On the face of the target that the binder covers, one residue stands out: a lysine whose positive charge meets three aspartates from the antibody's heavy chain. The target is a DUF952 domain-containing protein from a Chloroflexota bacterium, and the binder is an antibody Fv. Every structure and every effect on binding described here is a computed estimate from a structure prediction model; nothing has been measured.

Target: MADITYHGVPQPYWNALAPAEPYVPPDFEREGFIHCTDGSEAISIILTQYHKEDAGEWLVLSIDKSRIAAPVKYEDPAGIFPHVYGPLNRDAIVDVKPIGRASDGTFLLPG
Starting binder, heavy chain then light chain: VH: DVQLQESGPSLVKPSQTLSLTCSVTGDSSRLGQWSWIRKFPGNRLEYMGYVDDDGDTDYNPSLKSRISITRDTSKNQYYLDLNSVTTEDTATYYCANLAYGYWGQGTLVTVSA VL: DIVLTQSPATLSVTPGNSVSLSCRASQSVESLLHWYQQKSHESPRLLIKFVKLRNSGIPSRFSGSGSGTDFTLSINSVETEDFGMYFCQQSLESPLTFGGGTKLEIK

Computed backbone of the complex, before any changes:
Amino acid sequence: MADITYHGVPQPYWNALAPAEPYVPPDFEREGFIHCTDGSEAISIILTQYHKEDAGEWLVLSIDKSRIAAPVKYEDPAGIFPHVYGPLNRDAIVDVKPIGRASDGTFLLPG
Amino acid sequence: DVQLQESGPSLVKPSQTLSLTCSVTGDSSRLGQWSWIRKFPGNRLEYMGYVDDDGDTDYNPSLKSRISITRDTSKNQYYLDLNSVTTEDTATYYCANLAYGYWGQGTLVTVSA
Amino acid sequence: DIVLTQSPATLSVTPGNSVSLSCRASQSVESLLHWYQQKSHESPRLLIKFVKLRNSGIPSRFSGSGSGTDFTLSINSVETEDFGMYFCQQSLESPLTFGGGTKLEIK
Repeated sequence: MADITYHGVPQPYWNALAPAEPYVPPDFEREGFIHCTDGSEAISIILTQYHKEDAGEWLVLSIDKSRIAAPVKYEDPAGIFPHVYGPLNRDAIVDVKPIGRASDGTFLLPG
Repeated sequence: DVQLQESGPSLVKPSQTLSLTCSVTGDSSRLGQWSWIRKFPGNRLEYMGYVDDDGDTDYNPSLKSRISITRDTSKNQYYLDLNSVTTEDTATYYCANLAYGYWGQGTLVTVSA
Repeated sequence: DIVLTQSPATLSVTPGNSVSLSCRASQSVESLLHWYQQKSHESPRLLIKFVKLRNSGIPSRFSGSGSGTDFTLSINSVETEDFGMYFCQQSLESPLTFGGGTKLEIK
């Protein structure tokens, strides 16, 4: 039914944000878009690929693509990584969950 | 469930344009990219290109002078045109959504005089 | 283009034994490496995505491992239905490329 994409964020960064303000990730000023990953298991693999060395607790946002107000574009050749070109309206975020980590920094699959 | 089916001629003469249609049924509300891939005799697979929901395309550089991929969203159909074919274009042609692993059944196109 | 080199080209195995199929990339594909099975007269079937994630409905005897440039598909206790072609595919950059395939056949 819902068409969900996923985004990882450090928990301390998320907790410091004003909850009524649209979400932007730490890299937004540099990159100009929000990185998302289609697939609830794929997000764990992608976070491990790019953030294994980044210590600390992380959250995964479940985002309903149909509710995203900003433009969304797939720019990768397989069509798996939608880019959100603007701040993310909070009502598009339908779940926020911690993601587990192994001692070597690997992000664990859900469940 | 999403289903893809290729249709078009099975025999095309050299120098003509190969034109195929991919028909998509099922839940097609997702944003995404719809690709054409071909398999040559001898089991070599080649990515040809995709078209996305905005009509933007990506083409394999090896084909860029001869290929066109287009869409009709009202019919949920995606089209491949390959110009100036030779016998080396004989292959089984698939449409696919690679993000989800959806593939059509494939259609064999033989290019022969 | 990123070249994916699969080895061996043909692998003969007695059902019940385990096998490993190799895929090497000419440059890092990060974790964007996927595995397909294709039996005679069928469409490719996505087995493993993102190196190690089994696609829906894929038996647990299939597993994937590796990173960067070296990847392996393992099949524990091969069954007769597993014979056919196996391809790796990278999705890091366009054009998407496939390996040349490994044919798994009965010994």

Binder residues carry the prefix H: or L:, target residues carry none, and numbering runs sequentially along each chain. The lysine is Lys73, held by salt bridges to H:Asp52, H:Asp54 and H:Asp56. It begins a loop running to Phe81, where H:Gln33 hydrogen-bonds to the backbone of Tyr74, Asp76 and Gly79. The light chain covers a neighbouring helix, with L:Phe50 set among Ala42, Ile45, Ile46, Ile80 and Phe81. This starting design is the first current lead.

Trial 1 makes two mutations in the first light-chain loop: lysine in place of L:Glu30, which packs against Gln49 and Tyr50 and hydrogen-bonds to Tyr50, and isoleucine in place of L:Leu32, which packs against Phe81. It is through this pair that the binder is modified, and its predicted affinity for the target rises. L:Lys30 keeps the contacts of the old glutamate, L:Ile32 adds Ile46 to Phe81, and H:Leu98 now packs on Ala78. The extra oily contact may help, but the two mutations are not separated. Both are carried forward.

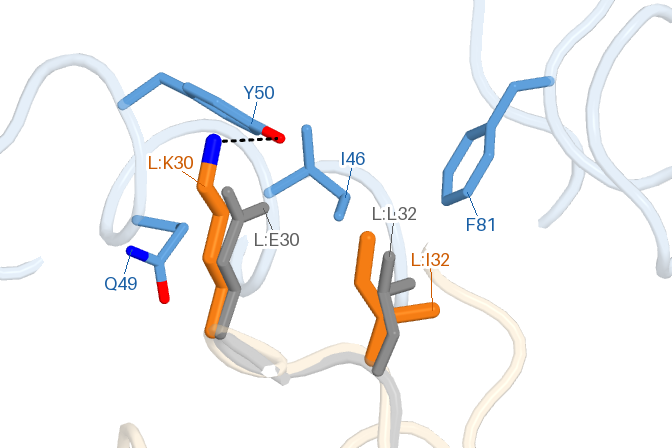
Close-up of lysine in place of L:Glu30 and isoleucine in place of L:Leu32, with the old side chains gray, the new ones orange, and the target's Ile46, Gln49, Tyr50 and Phe81 blue. These views use one predicted model apiece and draw its polar contacts as dashes; the discussion ignores those that don't recur across predictions.

Trial 2 puts glycine in place of L:Phe50, the aromatic residue in the second light-chain loop that touches Ala42, Ile45, Ile46, Ile80 and Phe81. Carrying this mutation, the complex with the target is predicted to be far less stable than the current lead, which stays as it is. The model finds no placement it trusts, so no new contacts can be read. The likely reason is that glycine has no side chain to fill this greasy patch.

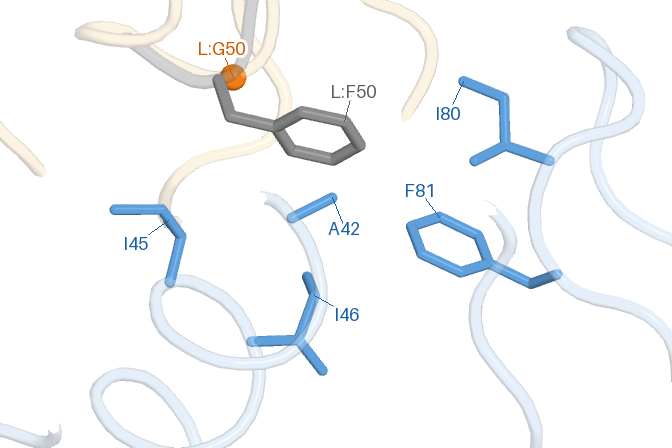
Close-up of glycine in place of L:Phe50, the variant laid onto the earlier design's pose, with the target's Ala42, Ile45, Ile46, Ile80 and Phe81.

Trial 3 turns to the first heavy-chain loop, with glutamine in place of H:Gly32, a residue that has no lasting contact with the target. Predicted binding of the target after this mutation improves, and H:Gln32 joins the current lead. The new side chain packs against Tyr74, and nearby H:Arg30 gains a hydrogen bond to the backbone of Ala2. Plausibly, a side chain now covers target surface that glycine leaves bare.

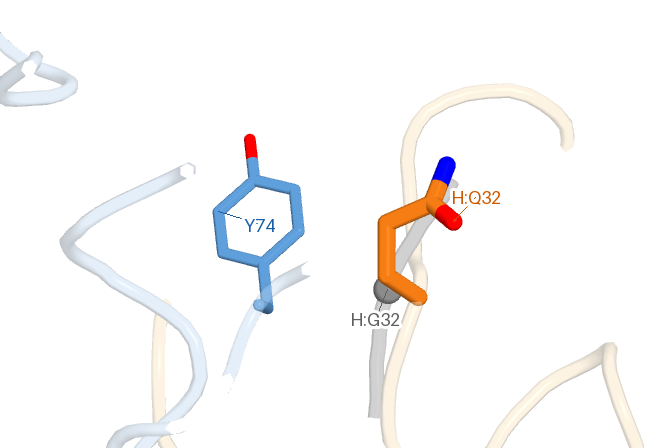
Close-up of glutamine in place of H:Gly32, with the target's Tyr74.

Trial 4 combines phenylalanine in place of L:Lys30, which packs on Gln49 and Tyr50 and hydrogen-bonds to Tyr50, with isoleucine in place of L:Ser91, which only grazes Asp76, Pro77, Ala78 and Ile80. Were the binder to take on both, the expected result would be a large loss of binding, so neither is kept. L:Phe30 touches only Gln49, while L:Ile91 packs on Ala78. Contacts from H:Leu98 and L:Leu96 to Ala78, and from L:Ile32 to Phe81, disappear. Phenylalanine cannot replace lysine's side-chain hydrogen bond, which may contribute, but the pair leaves the blame unassigned.

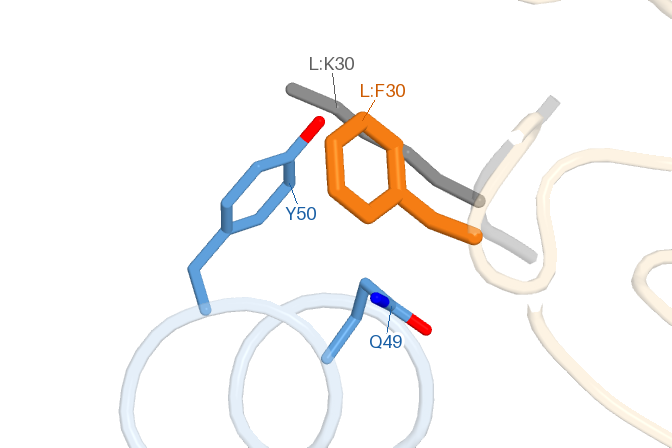
Close-up of phenylalanine in place of L:Lys30, with the target's Gln49 and Tyr50.

Trial 5 places lysine in place of H:Gln33, which hydrogen-bonds to the backbone of Tyr74, Asp76 and Gly79 and packs on Gly79. The binder is modified through this one mutation, and its predicted affinity for the target holds steady; the current lead is unchanged. H:Lys33 keeps only the hydrogen bond to Tyr74's backbone but packs on Tyr74, Ala78 and Gly79. Both side chains are long, polar and able to hydrogen-bond, which may be why the exchange is tolerated.

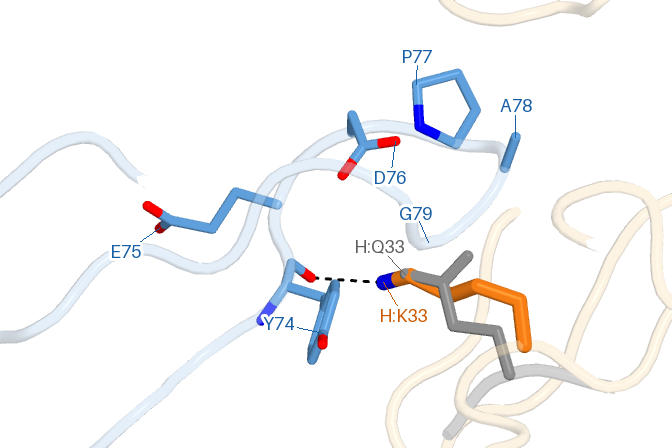
Close-up of lysine in place of H:Gln33, with the target's Tyr74, Glu75, Asp76, Pro77, Ala78 and Gly79.

Trial 6 tests isoleucine in place of L:Leu96, in the third light-chain loop, where the leucine packs on Pro77 and Ala78. Carrying this mutation, the complex appears, by prediction, about as stable as the current lead, which is retained. Isoleucine packs on the same two residues. The two side chains are similar in size and equally oily, so a near-even result is reasonable.

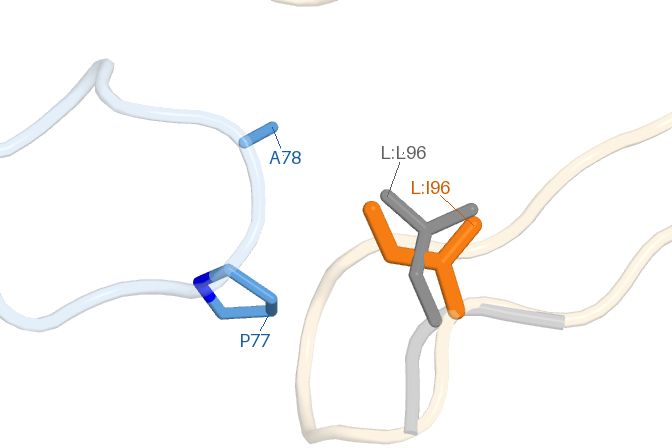
Close-up of isoleucine in place of L:Leu96, with the target's Pro77 and Ala78.

Trial 7 moves to the third heavy-chain loop, with aspartate in place of H:Tyr100, whose contact with Asp3 is marginal. Predicted binding after this mutation remains comparable, and the current lead stands. H:Asp100 makes no lasting contact, and H:Arg30 loses its hydrogen bonds to the backbone of Met1 and Ala2. The tyrosine seems to have contributed little here; why the lost arginine bonds cost nothing visible is not explained by the contacts.

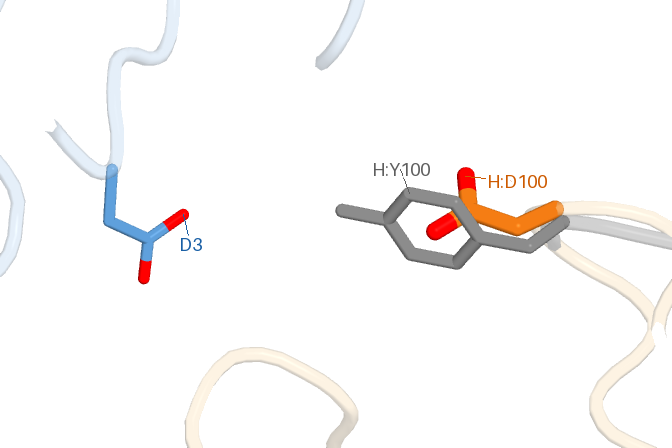
Close-up of aspartate in place of H:Tyr100, with the target's Asp3.

Trial 8 returns to the second light-chain loop, with tyrosine in place of L:Phe50, still packed among Ala42, Ile45, Ile46, Ile80 and Phe81. Were the binder to take on this mutation, the predicted result would be a large loss of binding, so phenylalanine stays. Again the model offers no trustworthy placement. Tyrosine keeps the aromatic ring but adds a polar hydroxyl, which may sit poorly among such oily neighbours.

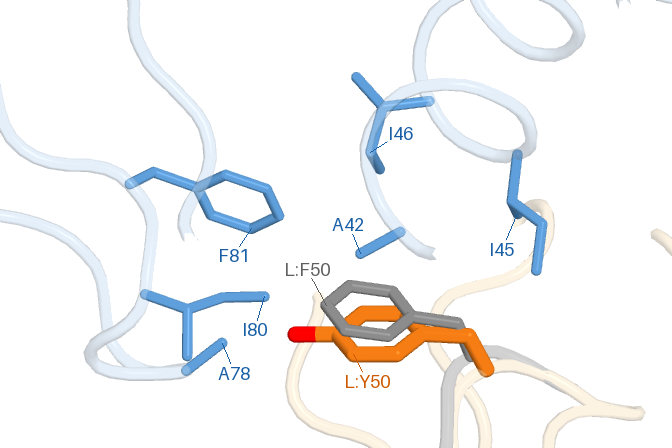
Close-up of tyrosine in place of L:Phe50, with the target's Ala42, Ile45, Ile46, Ala78, Ile80 and Phe81.

Trial 9 pairs asparagine in place of L:Ser31, which hydrogen-bonds to Gln49 through both backbone and side chain, with isoleucine in place of L:Leu96, which packs on Pro77 and Ala78. Through these two mutations the binder is modified, and its predicted affinity holds about steady; neither is adopted. L:Asn31 keeps a side-chain hydrogen bond to Gln49 but not the backbone one, L:Lys30 loses its bond to Tyr50, and L:Ile96 packs as leucine does. Asparagine, like serine, is polar and can hydrogen-bond, which may soften the change.

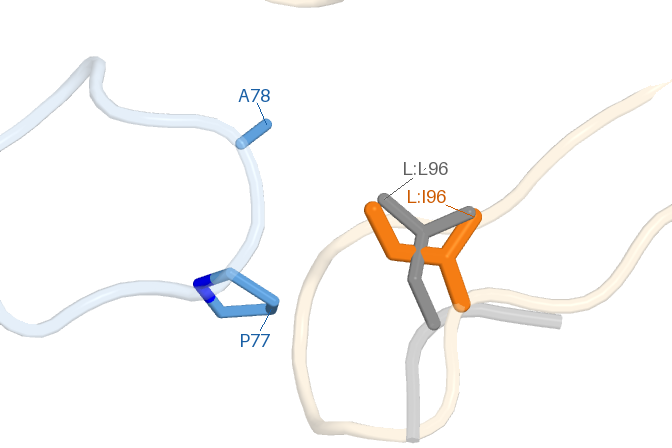
Close-up of isoleucine in place of L:Leu96, with the target's Pro77 and Ala78.

Trial 10 sets alanine in place of L:Ser94, which packs on Pro77, alongside isoleucine in place of L:Leu96, which packs on Pro77 and Ala78. Carrying both, the complex is predicted to be roughly as stable as the current lead, which does not change. L:Ala94 makes only a faint contact with Pro77, while L:Ile96 keeps both of its partners. H:Arg30 loses its bonds to the backbone of Met1 and Ala2, and H:Gln33 its bond to that of Tyr74. Serine and alanine are both small, so little packing is at stake.

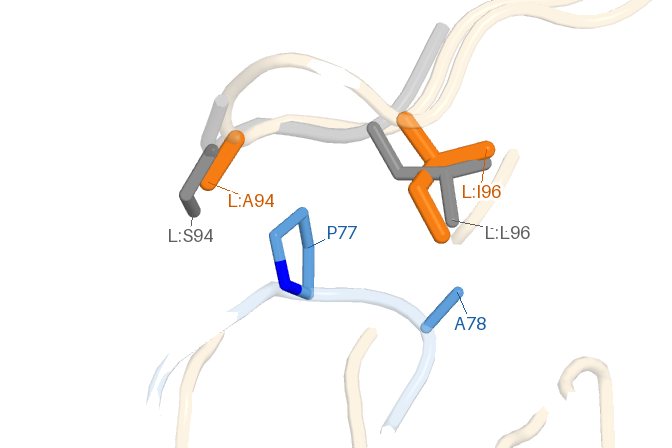
Close-up of isoleucine in place of L:Leu96 and alanine in place of L:Ser94, with the target's Pro77 and Ala78.

Trial 11 joins lysine in place of H:Gln33, the residue bonded to the backbone of Tyr74, Asp76 and Gly79, with alanine in place of L:Ser94, which packs on Pro77. Predicted binding of the target remains comparable, and the current lead is kept. H:Lys33 hydrogen-bonds to the backbone of Tyr74 and Asp76 and packs on Tyr74 and Gly79; L:Ala94 still packs on Pro77. As before, lysine's length and polarity probably let it stand in for glutamine.

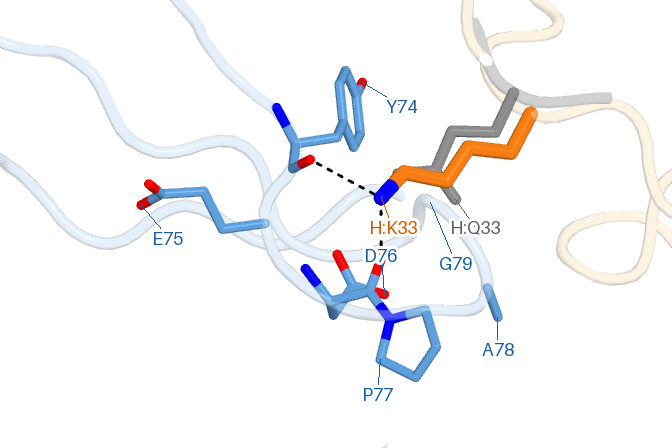
Close-up of lysine in place of H:Gln33, with the target's Tyr74, Glu75, Asp76, Pro77, Ala78 and Gly79.

Trial 12 changes two serines of the third light-chain loop: tyrosine in place of L:Ser91, which lightly touches Asp76, Pro77, Ala78 and Ile80, and proline in place of L:Ser94, which packs on Pro77. Were the binder to take on this pair, a large loss of binding would be expected, and both are dropped. L:Tyr91 packs on Ala78, Ile80 and Phe81, but L:Pro94 has no lasting contact, and L:Ile32 no longer reaches Phe81. H:Arg30 even gains a salt bridge with Asp3. A bulky tyrosine may crowd its neighbours, though proline could equally be at fault.

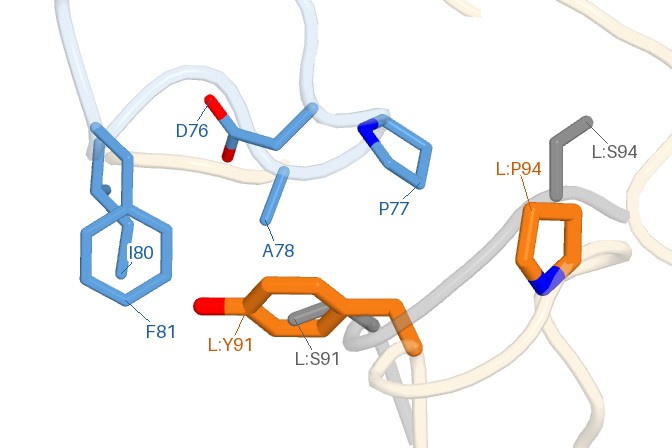
Close-up of tyrosine in place of L:Ser91 and proline in place of L:Ser94, with the target's Asp76, Pro77, Ala78, Ile80 and Phe81.

Trial 13 combines lysine in place of H:Gln33, with its backbone contacts at Tyr74, Asp76 and Gly79, and isoleucine in place of L:Lys52, which packs on Ile45. The binder is modified at both positions, and its predicted affinity stays about level; the current lead remains. H:Lys33 bonds to the backbone of Tyr74 and packs on Tyr74, Ala78 and Gly79, while L:Ile52 still packs on Ile45. An oily side chain suits an isoleucine neighbour, so losing the charge may matter little.

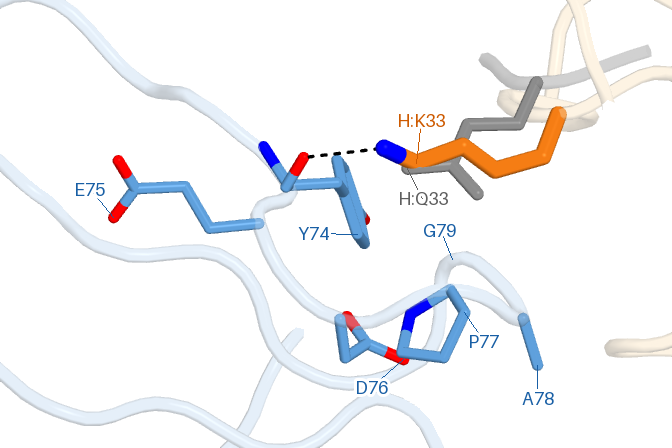
Close-up of lysine in place of H:Gln33, with the target's Tyr74, Glu75, Asp76, Pro77, Ala78 and Gly79.

Trial 14 has phenylalanine in place of L:Ile32, which packs on Ile46 and Phe81. Carrying this mutation, the complex is predicted to be much less stable than the current lead, and isoleucine stays. L:Phe32 touches the same two residues, but H:Gln33 loses its hydrogen bonds to the backbone of Tyr74 and Gly79. The larger ring may be hard to accommodate without disturbing the rest of the interface.

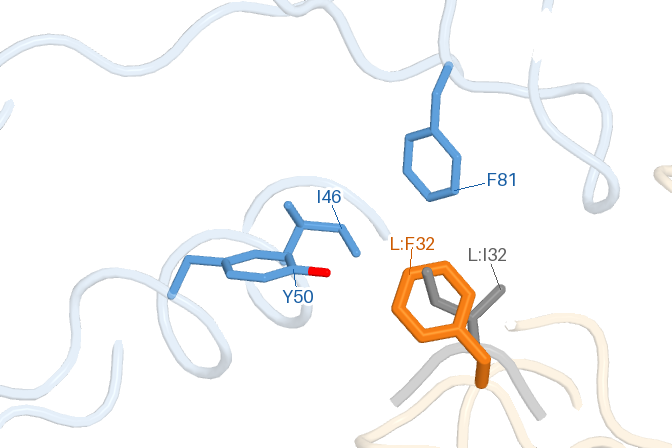
Close-up of phenylalanine in place of L:Ile32, with the target's Ile46, Tyr50 and Phe81.

Trial 15 puts glycine in place of H:Ala99, whose backbone hydrogen-bonds with that of Ala78, together with phenylalanine in place of L:Ile32, which packs on Ile46 and Phe81. Predicted binding deteriorates sharply, and neither mutation is kept. H:Gly99 only brushes Ala78, Gly79 and Ile80; L:Phe32 packs on Ile46, Tyr50 and Phe81; H:Tyr100 gains a hydrogen bond to Asp38. Since the phenylalanine alone is already predicted to do great harm, probably through its bulk, glycine's share stays unknown.

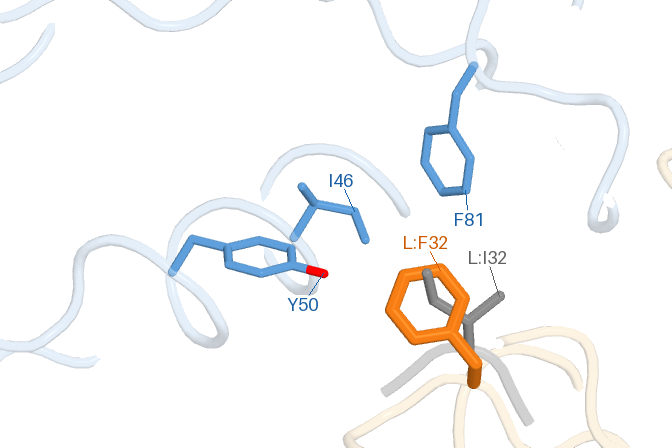
Close-up of phenylalanine in place of L:Ile32, with the target's Ile46, Tyr50 and Phe81.

Trial 16 tests leucine in place of H:Ala99, the residue paired backbone to backbone with Ala78. Were the binder to take on this mutation, a large loss of binding would be predicted, so alanine remains. H:Leu99 packs on Asp38 and Ile80, but the backbone bond to Ala78 is gone, as are the bonds from H:Arg30 to Met1 and Ala2. Leucine's greater size probably disturbs a close approach that alanine permits.

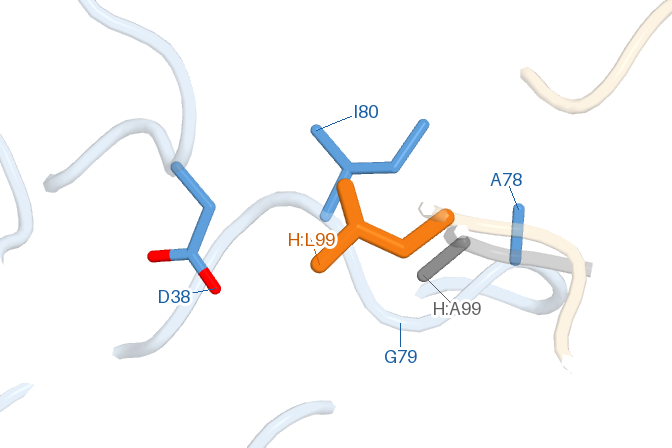
Close-up of leucine in place of H:Ala99, with the target's Asp38, Ala78, Gly79 and Ile80.

Trial 17 places tyrosine in place of L:Ile32, again the residue packed on Ile46 and Phe81. The binder is modified by this single mutation, and its predicted affinity falls steeply; the current lead stands. L:Tyr32 hydrogen-bonds to Tyr50 and packs on Phe81 but gives up Ile46, and H:Gln33 loses its bonds to the backbone of Tyr74 and Gly79. As with phenylalanine, the bulk of an aromatic ring is the likely problem.

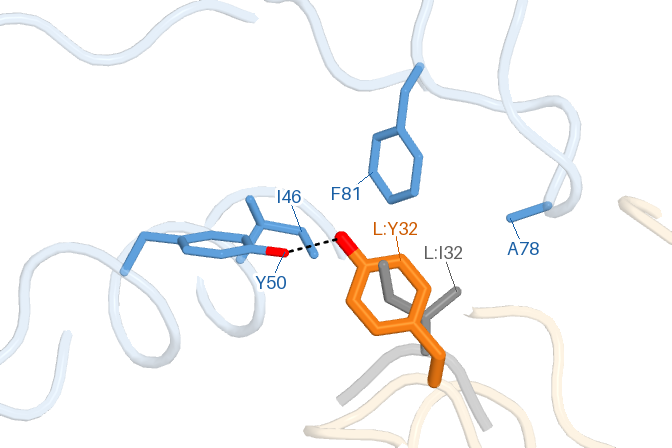
Close-up of tyrosine in place of L:Ile32, with the target's Ile46, Tyr50, Ala78 and Phe81.

The best design is therefore the one reached in trial 3, with L:Lys30, L:Ile32 and H:Gln32. It is predicted to bind far better than the starting design.

Best binder, heavy chain then light chain: VH: DVQLQESGPSLVKPSQTLSLTCSVTGDSSRLQQWSWIRKFPGNRLEYMGYVDDDGDTDYNPSLKSRISITRDTSKNQYYLDLNSVTTEDTATYYCANLAYGYWGQGTLVTVSA VL: DIVLTQSPATLSVTPGNSVSLSCRASQSVKSILHWYQQKSHESPRLLIKFVKLRNSGIPSRFSGSGSGTDFTLSINSVETEDFGMYFCQQSLESPLTFGGGTKLEIK

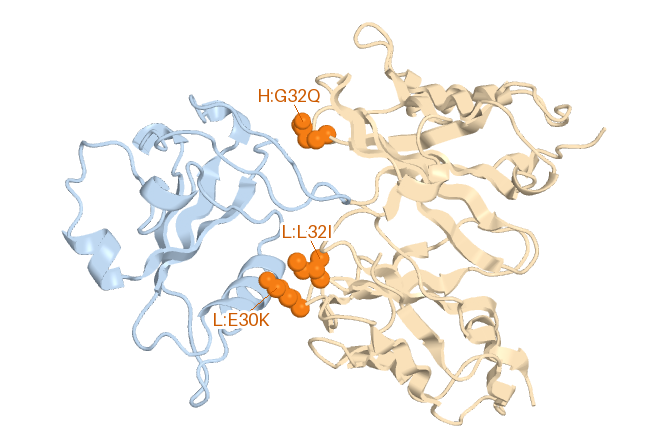
The whole final complex, target pale blue and binder pale orange, with the side chains that differ from the start as orange spheres.

What this target wants, as far as the predictions go, is an oily light-chain surface against its helix and a polar, closely fitted heavy chain along its loop. L:50 favors phenylalanine: both glycine and tyrosine are predicted to be very costly. L:32 favors a branched, oily side chain of modest size; aromatic rings are best avoided, though isoleucine's edge over leucine is unproven because it arrived together with L:Lys30. At L:30 lysine is in the best design, and phenylalanine is doubtful, having been tried only beside a change at L:91. That position is itself best left as serine, since both larger replacements came in failing pairs.

On the heavy chain, H:99 favors small alanine over leucine, with glycine unresolved. H:32 gains from glutamine, which reaches Tyr74. H:33 accepts glutamine or lysine, both long and polar. The three aspartates around Lys73 were never varied, but their opposite charge makes them sensible to keep. There is more freedom at L:96, where leucine and isoleucine look equivalent, and at H:100, where aspartate is tolerated. Alanine at L:94, asparagine at L:31 and isoleucine at L:52 also appear acceptable, though each was tried only in company, and proline at L:94 remains suspect.